# Side-chain replacements in a minibinder against a Brachybacterium terminal protein

The target is the terminal protein from Brachybacterium.

Target sequence: MPNLSIFQGLTGRQGSPTGGSVRDMIIGAFGTTKRGGPNTRAAAESLGVSQRSVQRWIAGEDRKQRNAPRSDHLSNLRVKARQAVSTKKGRKASLDQSRQRFAGRKSTKLTTHGLQGPEGGGKGYSRVRTVSIELSGGDVDAMFDAYERGGDSAVTDWLQQHHSANYVPGWTFENIDHIKLD

Starting binder sequence: SERRSRGYTIASKLDKDFLLALNAAEKEVEAQGGDPELKRLLREIYDAHDAFMTRLEARIEALQ

Backbone model:
């Protein structure tokens, strides 16, 4: 199962590419508009339907009315949403907005929450904690490259190596339940 | 909020500095033969620090 917290933190897409509501899948697969709503235009273009149809699916779902997508459109949406997290090409597309948002910055703040900490005597010192560190522009790009290349496991390995080198030696992540970039 | 963000930066620096000091103390205990009572003491100190950091993070999260 993909880690939704990693996906949402790195891409900025506050949706669910692995299922749930139509709204959540559209946000996961196609992102949001500048105003923060689901990108219904991109969804409509990708699915080959009118934008009004997509808007009606979301409005009907919110009001528990009969405006659900036809089964072929729903099937296509589920495939495209899953691809946003499960394929290299999909993860590349999912990171586009974040790469643009953080491009050219000398420093970006990374905040992680989860079961993490350094190795140490016996069991080590992992605890549920929040850690904020600064990433260079090169670091942000390398972190995104790791996620694009190998998903959750690759970016988790990158985060462990980065924290071990730049925060506290021997750092491990047993669990990540929130990531924020600022 | 900006205040909350600054709070987490401070907390991370405190936690980092403590964990580095604890790592050095652990290495010293092992170099001296790994006295199990000293290892227990270092663990107690870590647990107290963890409790402190947990409370600090809760206070930071509540900031407006």

The structures and binding effects described here, however plausible, are computed rather than measured.

## Trial 1: Leu20→Phe + Asp50→Glu

Leu20→Phe + Asp50→Glu is predicted to impair binding severely. In the binder's first helix, Phe20 rests on target Pro169, whereas leucine met Val168. In its second helix, Glu50 still touches target Arg127 but loses the salt bridge, suggesting that reach matters as well as charge. The starting design remains the running best.

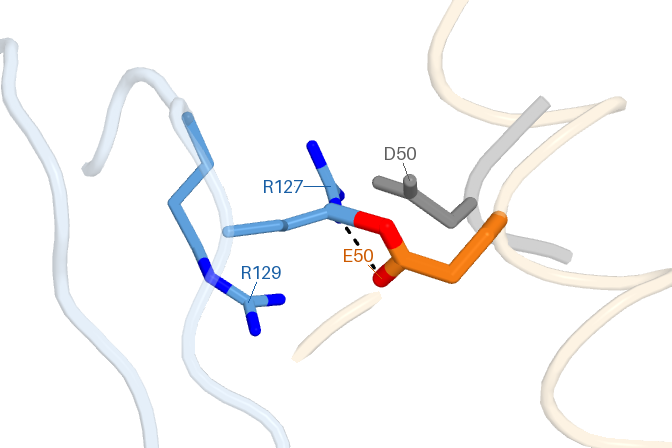
Asp50→Glu beside target Arg127 and Arg129, with the old side chain gray, the new one orange and target residues blue. In every panel, a dashed line is a polar contact in that particular model; the text follows the consensus of the predictions, so the two can differ.

## Trial 2: Tyr8→Phe + Asp15→His

Tyr8→Phe + Asp15→His, both in the first helix, gives a predicted loss and is discarded. Phe8 preserves the contact with target Thr130. His15 lies against target Arg129 and Trp171 and hydrogen-bonds to Arg129 and Tyr167, but lacks the aspartate's salt bridge to Arg129. That missing charge pair may contribute, as may the packing lost by binder Leu19, Leu20 and Glu26.

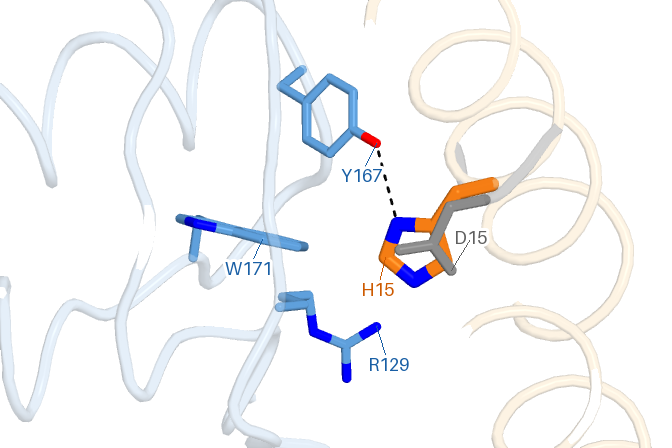
Asp15→His with target Arg129, Tyr167 and Trp171.

## Trial 3: Asp50→Glu + Glu57→Lys

The second-helix pair Asp50→Glu + Glu57→Lys is expected to reduce affinity sharply and is dropped. The variant cannot be placed reliably on the target. In the running best, Asp50 pairs with target Arg127, while Glu57 lies along target Arg129 and hydrogen-bonds to the Thr130 backbone. A lysine near these arginines would plausibly be repelled.

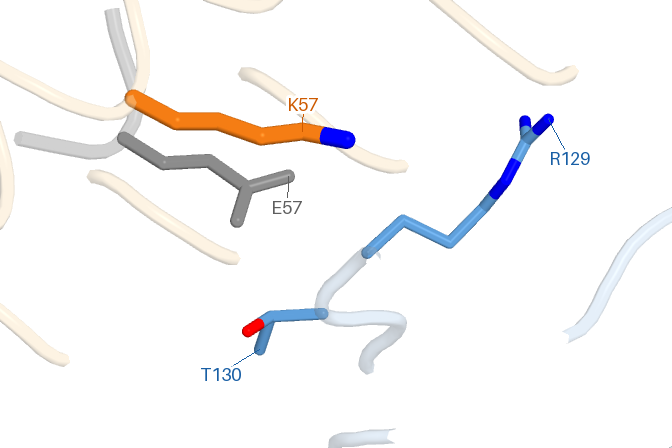
Glu57→Lys with target Arg129 and Thr130.

## Trial 4: Asp15→Glu + Lys16→Gln + Leu22→Val

Asp15→Glu + Lys16→Gln + Leu22→Val is predicted to improve binding. The longer Glu15 keeps the salt bridge to target Arg129 and adds packing against it. Gln16 stays against target Tyr167, trading the lysine's contact with Val168 for a hydrogen bond to the Tyr167 backbone. Val22 loses leucine's contact with target Tyr125, while binder Asn23, Glu26 and Arg43 gain polar contacts with target Lys123. The individual effects cannot be separated, and all three first-helix replacements enter the running best.

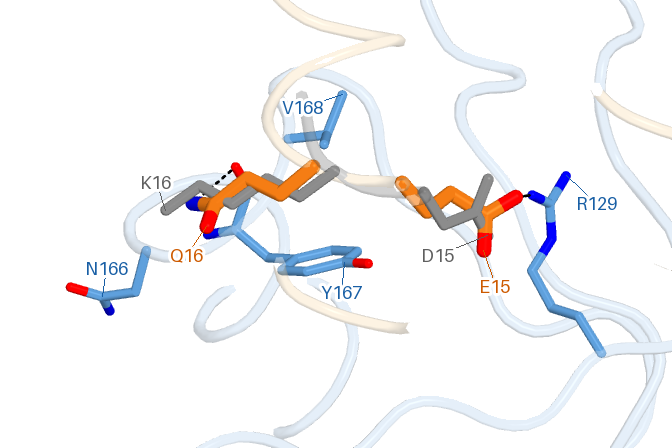
Lys16→Gln and Asp15→Glu with target Arg129, Asn166, Tyr167 and Val168.

## Trial 5: Glu15→Arg + Leu19→Lys + Glu57→Asp

Glu15→Arg + Leu19→Lys + Glu57→Asp is predicted to be highly damaging and is rejected. No dependable complex emerges, so any explanation rests on the earlier contacts. Arg15 would face the like charge of target Arg129, and Lys19 would bring a charge onto hydrophobic target Val168 and Trp171. The shorter Asp57 might not reach the backbone of target Thr130.

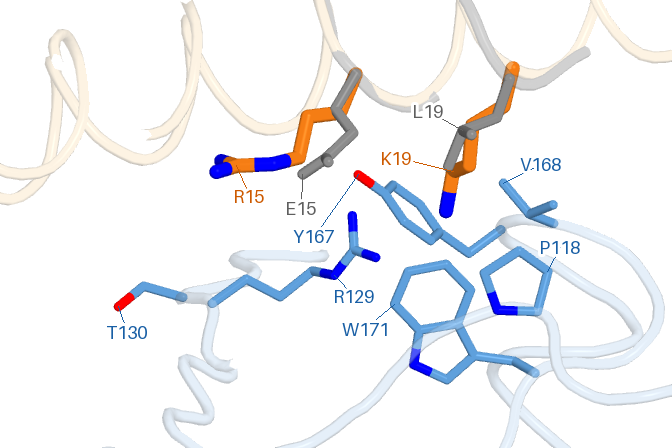
Leu19→Lys and Glu15→Arg, overlaid on the earlier design's pose, with target Pro118, Arg129, Thr130, Tyr167, Val168 and Trp171.

## Trial 6: Tyr8→His + Ser12→Met

Tyr8→His + Ser12→Met brings a large predicted loss, leaving the running best unchanged. His8 lets go of target Thr130. Met12 touches target Thr130 and Val131, but the hydrogen bonds from Ser12 to target Ser132 and Tyr167 disappear. Binder Ser5 and Thr9 also lose their bonds to target Lys109, perhaps because the bulkier methionine displaces this end of the first helix.

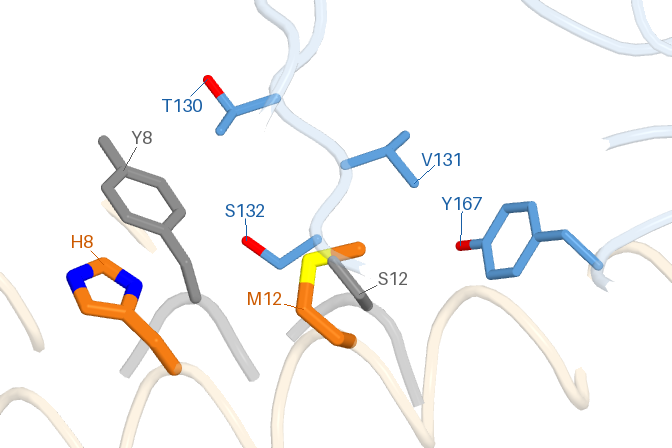
Ser12→Met and Tyr8→His with target Thr130, Val131, Ser132 and Tyr167.

## Trial 7: Ser12→Glu + Glu26→Tyr + Asp50→Pro

With Ser12→Glu + Glu26→Tyr + Asp50→Pro, the design is expected to be a much weaker binder and is set aside. Its position on the target is uncertain. The replacements remove the small serine beside target Ser132 and the acids paired with target Lys123 and Arg127. Proline, lacking a backbone amide hydrogen, may also distort the second helix.

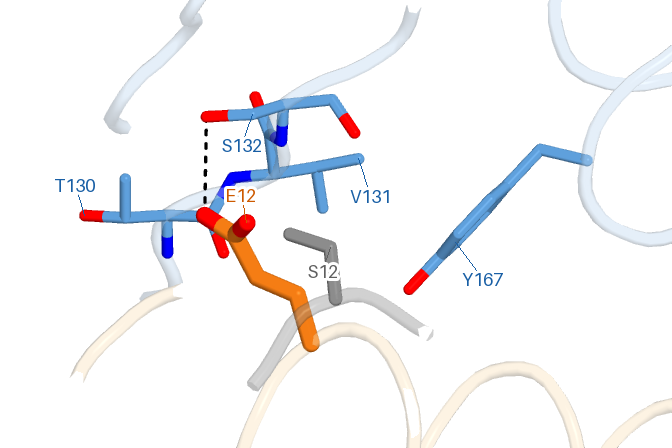
Ser12→Glu with target Thr130, Val131, Ser132 and Tyr167.

## Trial 8: Arg6→Glu + Asn23→Met

Arg6→Glu + Asn23→Met is expected to enhance affinity, and both first-helix replacements are carried forward. Met23 exchanges a hydrogen bond to target Lys123 for packing against target Pro118, Tyr125 and Val168. Binder Glu26 and Arg43 also release Lys123, and Glu26 settles against Tyr125. Covering these nonpolar loop residues is a plausible source of the gain. Position 6 only grazes target Lys109 before and after, although its charge reversal could help.

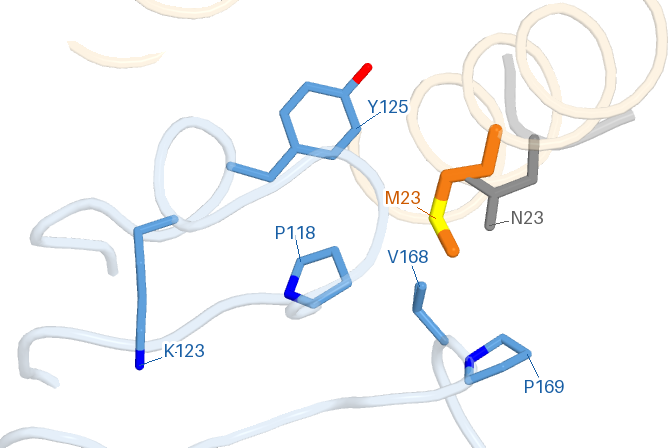
Asn23→Met with target Pro118, Lys123, Tyr125, Val168 and Pro169.

## Trial 9: Leu19→Pro + Met23→Phe

Leu19→Pro + Met23→Phe is predicted to impair binding greatly and is not kept. The modelled complex is unreliable. Previously, Leu19 and Met23 both covered target Pro118 and Val168, with the leucine also reaching Trp171. Proline probably disrupts the first helix here, and a rigid phenylalanine may fit less easily than methionine.

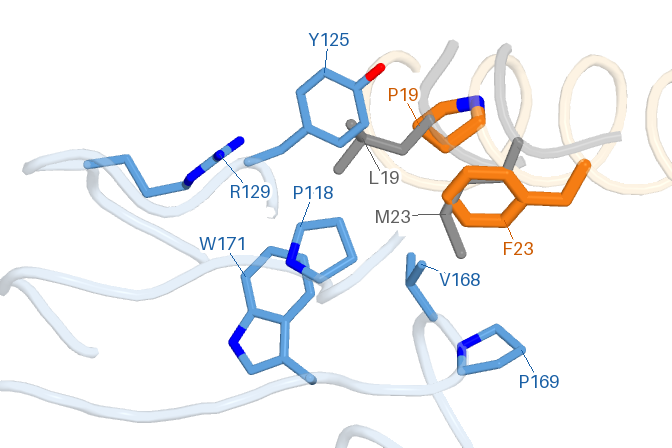
Met23→Phe and Leu19→Pro with target Pro118, Tyr125, Arg129, Val168, Pro169 and Trp171.

## Trial 10: Tyr46→Ile + Asp50→Gly

For Tyr46→Ile + Asp50→Gly the predicted loss is large, and the running best stands. No bound arrangement is well defined. Tyr46 had leaned on target Tyr125 and hydrogen-bonded to its backbone and to Arg129, while Asp50 paired with target Arg127. Glycine removes that charge and may loosen the second helix.

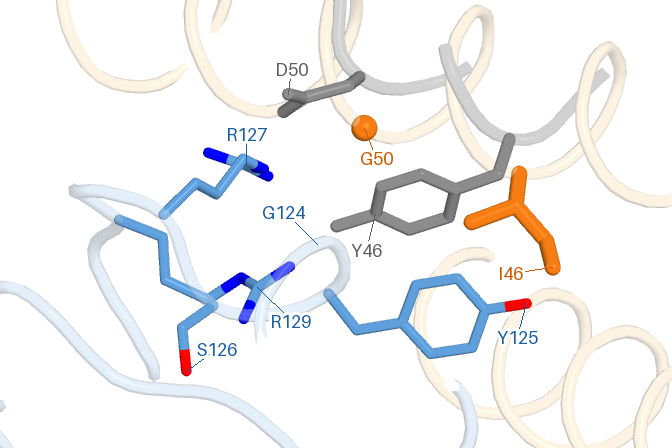
Tyr46→Ile and Asp50→Gly, overlaid on the earlier design's pose, with target Gly124, Tyr125, Ser126, Arg127 and Arg129.

## Trial 11: Ser5→Trp + Leu19→Tyr

Ser5→Trp + Leu19→Tyr is expected to reduce affinity and is discarded. Trp5 gives up the hydrogen bonds to target Lys109 and instead touches target Thr111 and Lys180. Tyr19 retains leucine's partners and adds a hydrogen bond to target Arg129, but binder Met23 and Glu26 lose hold of target Tyr125. The new contacts apparently fail to compensate.

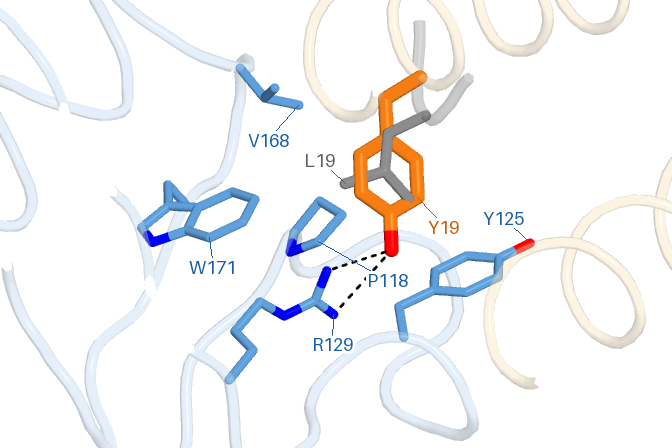
Leu19→Tyr with target Pro118, Tyr125, Arg129, Val168 and Trp171.

## Trial 12: Tyr46→Met + Met53→Asn

Tyr46→Met + Met53→Asn is predicted to be tolerated, with essentially no change, and is not adopted. Met46 stays against target Tyr125 without the tyrosine's hydrogen bonds, which suggests that they are dispensable. Further along the second helix, Asn53 loses only a marginal contact with target Arg127.

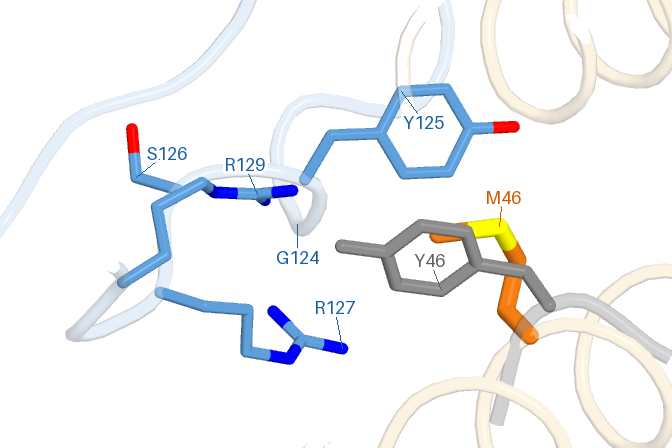
Tyr46→Met with target Gly124, Tyr125, Ser126, Arg127 and Arg129.

## Trial 13: Val22→Leu + Tyr46→Asp

Val22→Leu + Tyr46→Asp leaves predicted binding about the same, so the running best is retained. Leu22 touches target Tyr125, as Val22 does by this stage. Asp46 also meets Tyr125, and it and binder Asp47 form salt bridges to target Arg127. Binder Glu15 and Glu57 lose theirs to that arginine, so the exchanges may cancel.

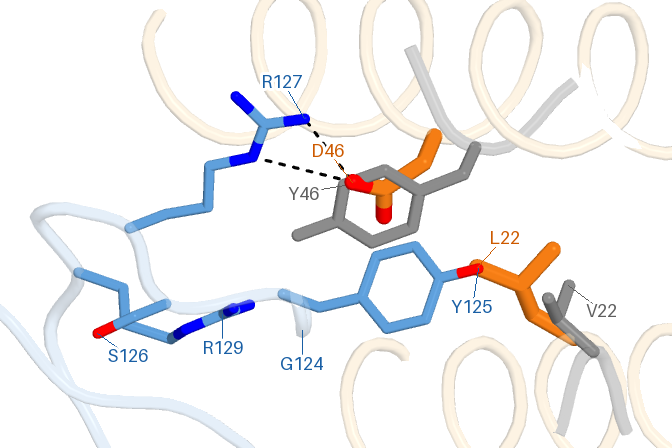
Tyr46→Asp and Val22→Leu with target Gly124, Tyr125, Ser126, Arg127 and Arg129.

## Trial 14: Val22→Leu + Leu38→Lys

Val22→Leu + Leu38→Lys is predicted to be advantageous and becomes the running best. Position 22 touches target Tyr125 with either side chain, and position 38, in the second helix, has no lasting target contact before or after. Binder Glu15 and Met53 gain packing against target Arg129 and Arg127, respectively. The contacts do not reveal which replacement is responsible.

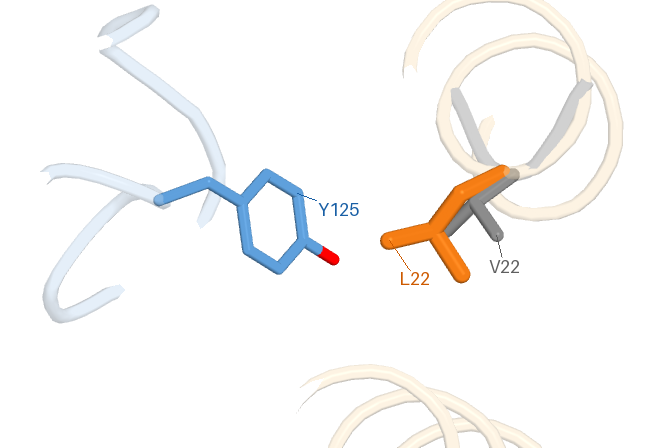
Val22→Leu with target Tyr125.

## Trial 15: Met23→Tyr + Glu26→Trp

Met23→Tyr + Glu26→Trp is expected to give a far weaker binder and is rejected. Tyr23 loses methionine's contacts with target Pro118 and Val168. Trp26 merely brushes target Tyr125, where glutamate both packed and hydrogen-bonded. One or both rings may be too bulky to settle against these loops.

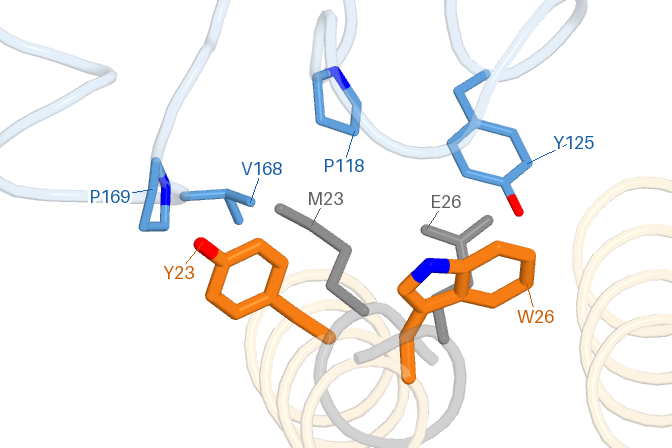
Met23→Tyr and Glu26→Trp with target Pro118, Tyr125, Val168 and Pro169.

## The final design and what the predictions favor

The best design comes from trial 14 and is predicted to bind far better than the start, with a confidently modelled interface. It carries Arg6→Glu + Asp15→Glu + Lys16→Gln + Asn23→Met + Leu38→Lys, with Leu22 restored.

Final binder sequence: SERRSEGYTIASKLEQDFLLALMAAEKEVEAQGGDPEKKRLLREIYDAHDAFMTRLEARIEALQ

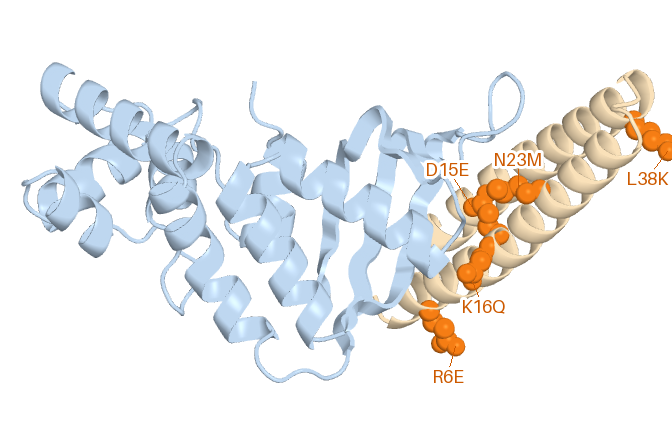
The final complex, with the target pale blue, the binder pale orange and side chains that differ from the start as orange spheres.

The predictions favor a nonaromatic hydrophobic center on the first helix: Leu19, Leu20, Leu22 and Met23 together cover target Pro118, Tyr125, Val168 and Trp171. Earlier in that helix they favor small hydrogen-bonding residues, with Ser5 and Thr9 at target Lys109 and Ser12 at target Ser132, followed by polar Gln16 at target Tyr167.

Acidic side chains at binder positions 15, 50 and 57 suit target Arg127 and Arg129. Binder Glu26, Arg43 and Tyr46 gather around target Tyr125, although position 46 also appears to accept methionine or aspartate.

The predictions disfavor proline or glycine within the helices, positive charge at positions 15, 19 or 57, larger residues at 5 or 12, aromatic rings at 19, 20, 23 or 26, and replacing Asp50. Each of these was tried alongside other replacements, so their individual costs remain inferences.